# Substitutions in a minibinder against an MftR C-terminal domain

The target was the MftR C-terminal domain-containing protein from Actinomycetes.

Target sequence: MSARHLEKQTVWRLTLTQALAERTTPPRPTTVGLAVKAAAALNCLNIAVDHWTESDGRLDLDDLLDEAFAALGPR

Starting binder: SEEEEERLLASLFSAFLRAFARFKSKVAEEEEEEEEEEEEEEVEEALEELMEAFVDFLLLLLASGGYSSSIPPEVARALRRIFPVL

The two are predicted to dock like this:
């Protein structure tokens, strides 16, 4: 993974964190907890892609993404 | 209007699915070339497009309050677990 990709991951996480902060009731400044939630959403896709790539595309990427989201916990 | 938001959400989700398909195709095509740097760049670019489409979709979903019939129910439930304000 290039340094450019790592920088983009940081920007994406911060953007999602800010959007979450604006959506709380009442809207709040960003927090570590919101940053963790933003990172978790991004990592669902990142990790699904990693596992799919390690399988040489044998696994189903849609199923891997669904599995990643499910692992974040039942509600 | 809510109809315009739903149309935009469906459009962004469709763009995410197209980026998904493009990324899968690029990985399959480029694994067979011996000179891999240019092909790896195309795979990385397709991955960036996929991630950007995903983020764009999530941002609009958060702004619109999380209602769309175009989203798979499993994805919607998972997003509500992470983002309970949806």
């Amino acid at each position: 993974m290039s340094a450019r990709h790592l920088e983009k991951q940081t920007v994406w996480r911060l953007t999602l964190t800010q959007a979450l902060a604006e959506r709380t009731t009442p809207p709040r400044p960003t927090t570590v907890g919101l940053a963790v939630k933003a990172a978790a959403a991004l990592n669902c896709l990142n990790i699904a892609v990693d596992h799919w790539t390690e399988s040489d595309g044998r696994l189903d990427l849609d199923d891997l993404l669904d599995e990643a989201f499910a692992a974040l916990g039942p509600r | 209007s809510e109809e315009e938001e739903e149309r935009l959400l469906a459009s962004l989700f469709s763009a995410f699915l197209r980026a998904f398909a493009r990324f899968k195709s690029k990985v399959a095509e480029e694994e067979e070339e011996e000179e891999e740097e240019e092909e790896e760049e195309e795979v990385e670019e397709a991955l960036e497009e996929l991630m950007e489409a995903f983020v764009d979709f999530l941002l609009l979903l958060l702004a619109s309050g999380g209602y769309s019939s175009s989203i798979p129910p499993e994805v919607a439930r998972a997003l509500r677990r992470i983002f309970p304000v949806l």

All structures and outcomes here were computed, not measured in an assay.

## Round 1

As a result of L47→H/E48→D/L50→F/V75→N, predicted affinity fell sharply. On binder helix 2, L47 and L50 had rested against target V49 and L45, while E48 paired with target K8. On helix 3, V75 had grazed target D66. The variant had no reliable placement, and no single substitution could be blamed.

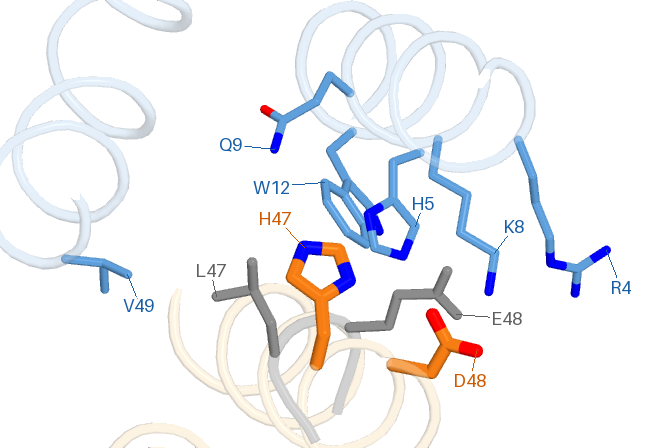
L47→H/E48→D overlaid on the earlier pose near target H5, K8 and V49, with old side chains gray, new ones orange and target residues blue. Here and below, any dashes link polar atoms that lie close in one sampled model; the text goes by what most predictions agree on, which may be fewer bonds.

## Round 2

Consider F23→D, which worsened predicted binding. The helix 1 phenylalanine had covered target V49, W52 and L61. Aspartate left the pose uncertain, probably because a short, charged side chain suits that hydrophobic patch poorly.

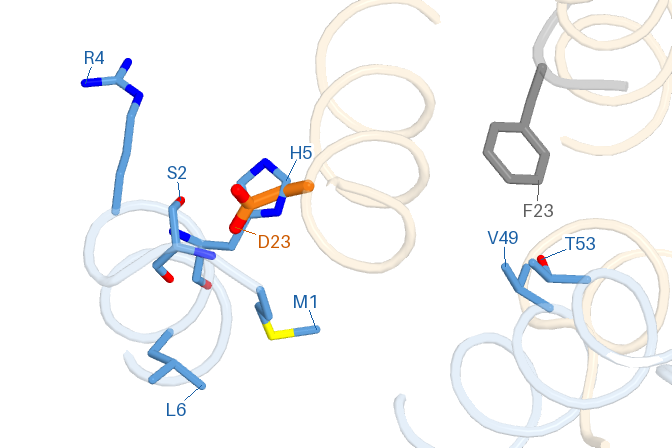
F23→D overlaid on the earlier pose, with target H5, V49 and T53.

## Round 3

Against the baseline, M51→F/G65→W lost on predicted binding. M51 had fitted against target W12, L45 and N46, and the loop residue G65 had just reached target R23. No dependable pose emerged. A rigid ring replacing flexible methionine might have caused crowding, as might a bulky residue in the loop.

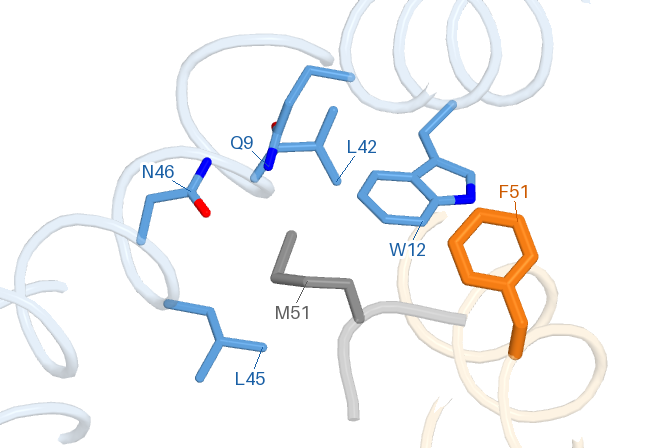
M51→F overlaid on the earlier pose, with target W12, L45 and N46.

## Round 4

For V27→F, the computed effect on binding was about neutral. The helix 1 valine had touched target W52, and phenylalanine reached target T53 and D56 as well. Those polar neighbors perhaps offered the ring little. The starting design remained the baseline.

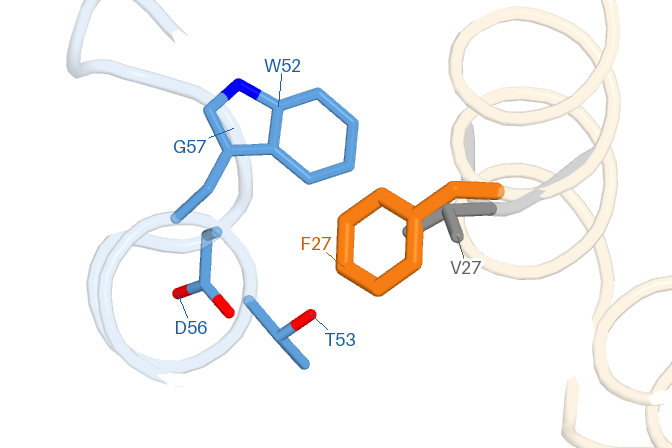
V27→F beside target W52, T53 and D56.

## Round 5

With E48→D/L59→W, predicted affinity was essentially neither gained nor lost. D48 kept the salt bridge to target K8, added another to target R4 and hydrogen-bonded to target H5. Further along helix 2, L59 had sat against target T15 and L16, which tryptophan only skimmed. A gain and a loss may have canceled, and neither substitution was kept.

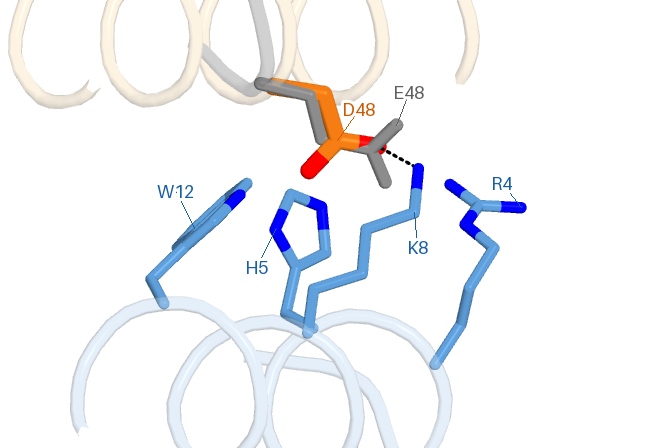
E48→D among target R4, H5 and K8.

## Round 6

Take K24→G, which made predicted binding much worse. The helix 1 lysine had lain along target W52 and L61, a reminder that its carbon chain can do hydrophobic work. Glycine removed that surface and may have loosened the helix, which could explain why the complex had no settled pose.

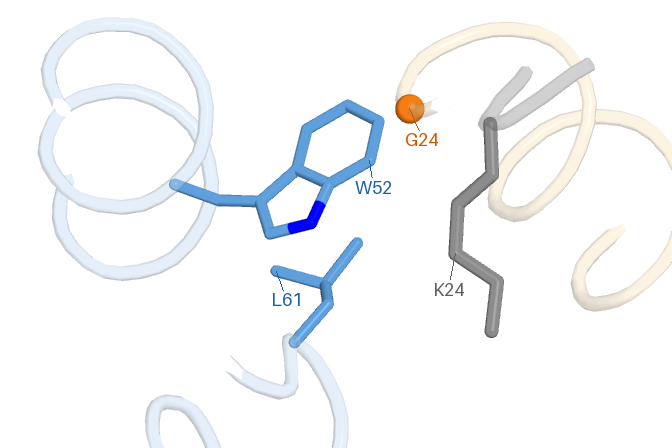
K24→G overlaid on the earlier pose, with target W52 and L61.

## Round 7

Compared with the baseline, E48→Q/F54→V/E74→D/V75→I lost heavily on predicted binding. Glutamine lacked the charge that had paired with target K8, and valine lacked the helix 2 ring that had covered target L45 and F69. Binder E74 and V75 had only brushed target D66. The first two changes were plausible culprits, but no trustworthy pose was available to check.

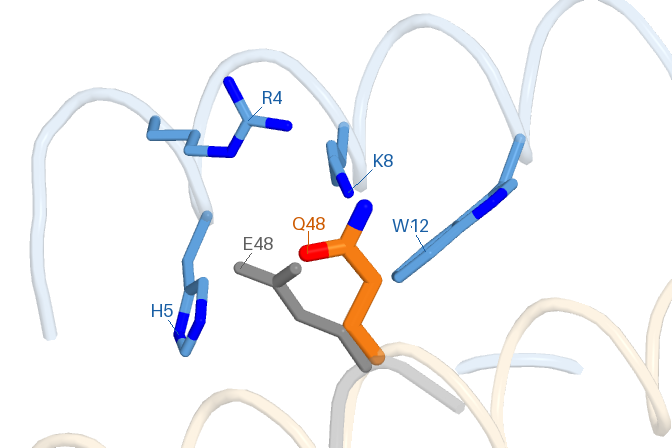
E48→Q overlaid on the earlier pose, with target R4, H5 and K8.

## Round 8

The computed effect of R81→H on binding was favorable. On helix 3, arginine had leaned on target G73, whereas histidine settled against target D66, F69 and A70. The compact ring may have fitted this helical surface better. Binder V55 and L62 also gained contacts with target L16 and A19, though binder F20 lost target D62. This became the baseline.

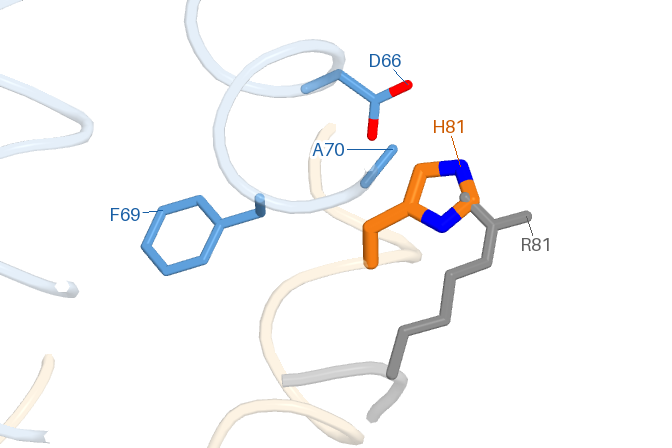
R81→H with target D66, F69 and A70, the old binder overlaid on the new pose.

## Round 9

As a result of V55→E, much of the predicted affinity was lost. The helix 2 valine had nestled against target W12 and L16. Burying a carboxylate there would probably be costly, and the variant could not be placed with confidence.

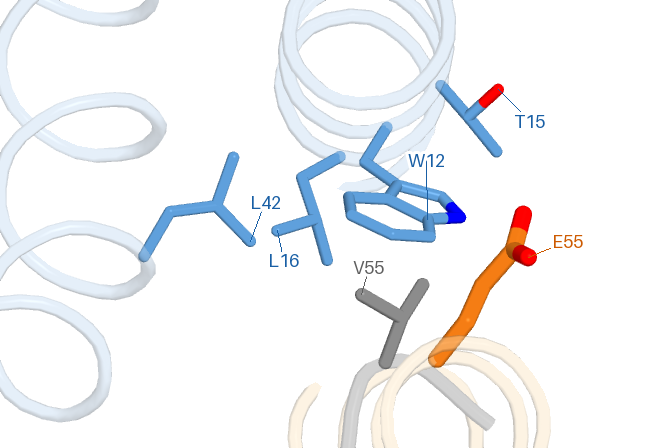
V55→E overlaid on the earlier pose, with target W12, T15 and L16.

## Round 10

Next came L50→S/H81→R, which greatly weakened predicted binding. L50 had lightly touched target L45 and V49, while serine held no lasting contact. R81 returned to target G73, giving up histidine's contacts. The binder shifted, and its L47 and E48 lost their packing against target H5 and K8. Undoing round 8 probably contributed, and serine may have added to the loss.

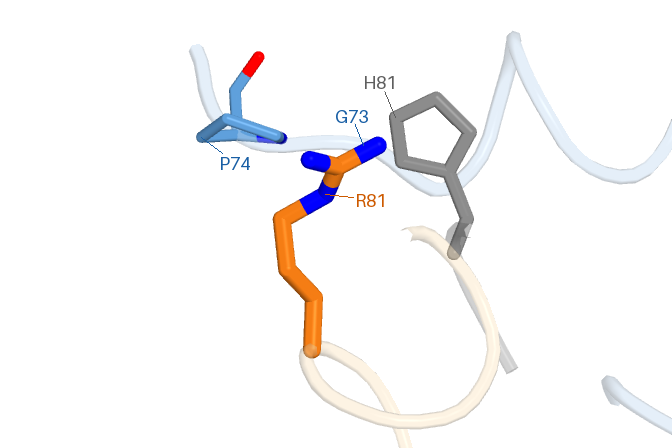
H81→R with target G73 and P74, the old binder overlaid on the new pose.

## Round 11

Against the baseline, F16→I/E48→Y came out behind on predicted binding. On helix 1, F16 had reached target L45 and L65, but isoleucine made no consistent contact. Y48 lay against target R4, H5 and K8 without glutamate's salt bridges to R4 and K8. Binder E45 picked up a bridge to target R4, apparently too little to compensate.

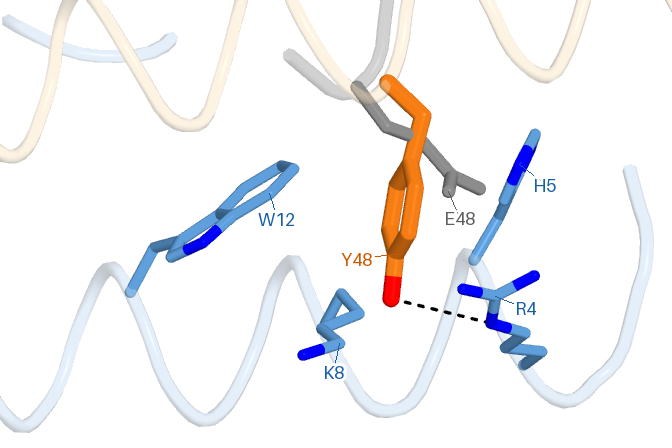
E48→Y among target R4, H5 and K8.

## Round 12

For E31→M/A78→G, the modeled effect on binding was positive. On helix 1, E31 had sat near the like charge of target D56, and methionine replaced that likely repulsion with packing. On helix 3, position 78 traded a slight touch on target D66 for slight touches on target F69 and L72. Binder E74, V75 and I82 gained contacts with target D66, F69 and K37, respectively, although I82 left F69. Both substitutions entered the baseline, their separate effects unknown.

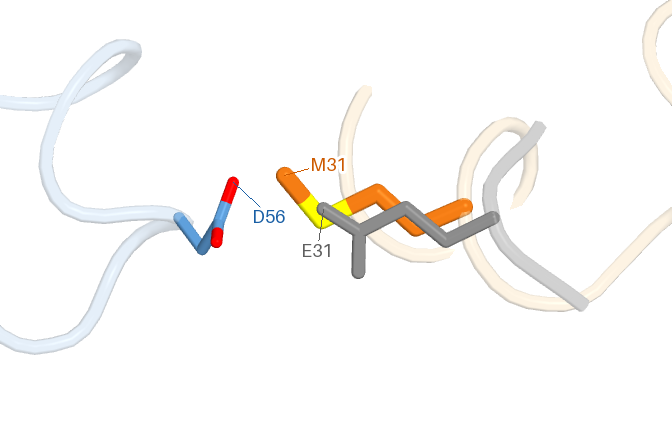
E31→M beside target D56.

## Round 13

With L17→R/F23→Y/L62→I/E74→V, predicted affinity rose. On helix 1, L17 had lacked a regular partner, while arginine formed a salt bridge with target D62. Y23 preserved the aromatic contact with target V49 and W52. At the end of helix 2, I62 retained target A19, L20 and the backbone hydrogen bond to target R23, and also packed against R23. V74 removed an acid beside target D66 and reached target A70.

Better charge matching was a plausible explanation, though nothing isolated it. All four were carried forward.

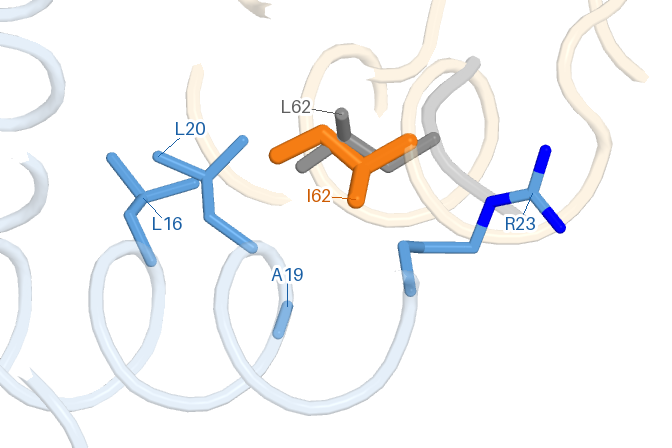
L62→I with target A19, L20 and R23.

## Round 14

Consider V27→A/F54→Y, which improved predicted binding. Y54 kept the ring against target L45 and F69, and added packing and a hydrogen bond to the backbone of target A41. A27 still touched target W52, and its smaller size may have let binder A28 and M31 reach that tryptophan too. Binder F16 lost target L45 and L65. The pair became the baseline and shared the credit.

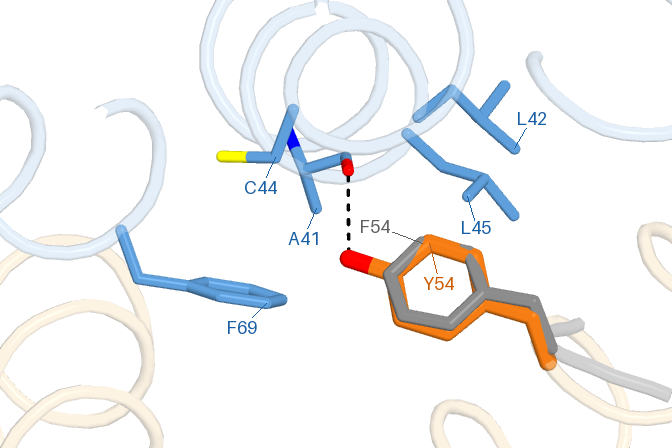
F54→Y with target A41, L45 and F69.

## Round 15

Against the baseline, A28→L roughly tied on predicted binding. Both side chains met target W52 from helix 1. As in round 4, extra bulk near this tryptophan seemed to offer little, and alanine stayed.

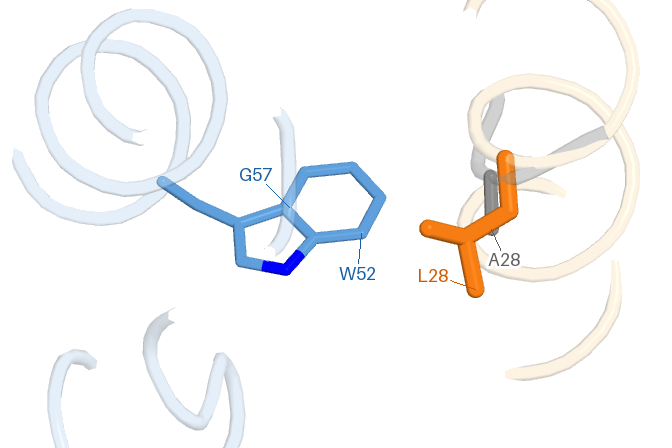
A28→L beside target W52 and G57.

## Round 16

The computed effect of L58→M/V75→G on binding was strongly unfavorable. On helix 2, leucine's packing against target L16 dwindled to a light touch with methionine. Glycine gave up valine's contact with target F69 and may have destabilized helix 3. Binder F20 also lost target L45 and L65, suggesting that the disturbance spread. Neither substitution was kept.

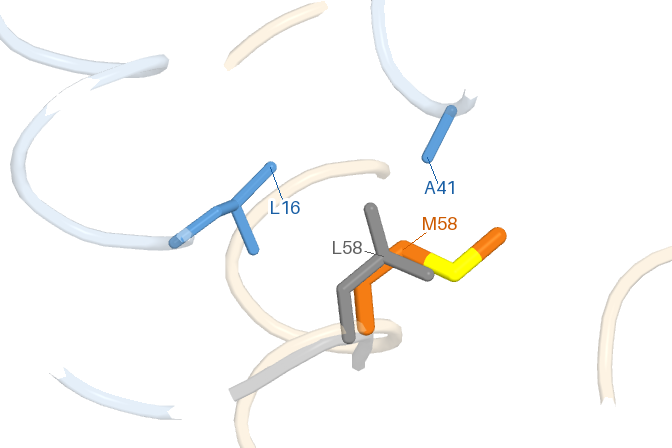
L58→M with target L16 and A41.

## Round 17

As a result of K24→G/E52→Q/I62→L/A63→E, predicted affinity dropped steeply. G24 scarcely reached target W52, losing target L61 and the salt bridge that lysine by then made with target D62. Q52 exchanged a salt bridge with target K8 for a hydrogen bond to target W12. L62 lost target A19, while E63 made a backbone hydrogen bond to target R23. Given round 6, glycine was the likeliest cause, though perhaps not the only one.

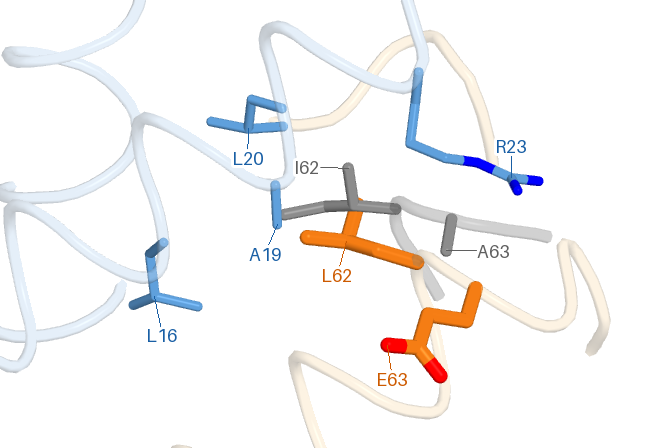
I62→L/A63→E with target A19, L20 and R23.

## Round 18

Take K24→Y, which weakened predicted binding. Tyrosine kept the packing against target W52 and L61 but could not form the salt bridge to target D62. Together with the glycine results, this suggested that both lysine's carbon chain and its charge mattered.

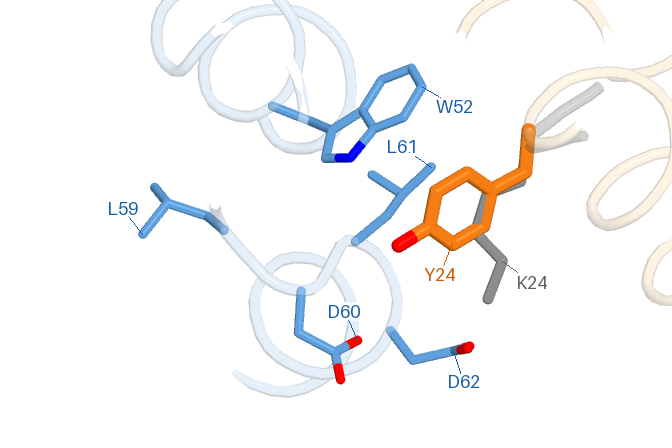
K24→Y with target W52, L61 and D62.

## The final design and what this target favored

The best design came from round 14 and carried L17→R/F23→Y/V27→A/E31→M/F54→Y/L62→I/E74→V/A78→G/R81→H. It had a confidently modeled interface and was predicted to bind far better than the start.

Final binder: SEEEEERLLASLFSAFRRAFARYKSKAAEEMEEEEEEEEEEEVEEALEELMEAYVDFLLLLIASGGYSSSIPPVVARGLRHIFPVL

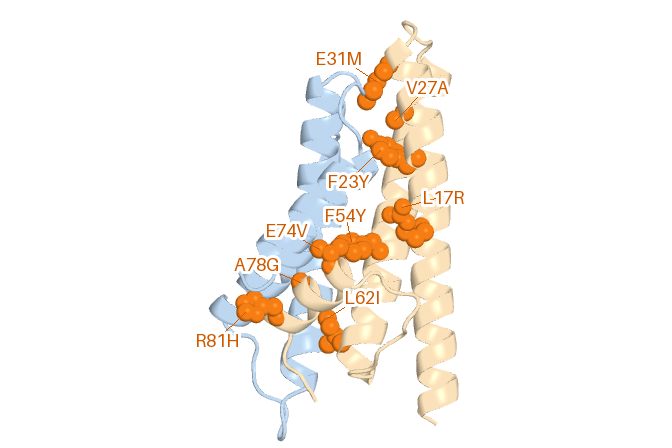
The final complex, with the target pale blue, the binder pale orange and side chains that differ from the start as orange spheres.

The predictions favored a hydrophobic center with matching charges around it. On binder helix 1, that meant aromatics at 20 and 23 facing target L45, V49, W52 and L61, plus K24 and R17 paired with target D62. Small residues sufficed at 27 and 28, and the best design had an uncharged residue at 31 beside target D56.

On helix 2, the favored designs kept nonpolar side chains at 51, 55, 58, 59 and 62 along target W12, L16 and L20. They had acids at 48 and 52 for target K8, and tyrosine at 54 reaching the target's A41 backbone. On helix 3, histidine beat arginine at 81, while V75, L79 and I82 covered the patch around target F69 and L72.

The clearest things to avoid, by these predictions, were acids at binder positions 23 and 55 and glycine or tyrosine at 24. Shrinking 50, 54 or 75 and neutralizing 48 or 52 also looked risky, but those changes were only tested alongside others.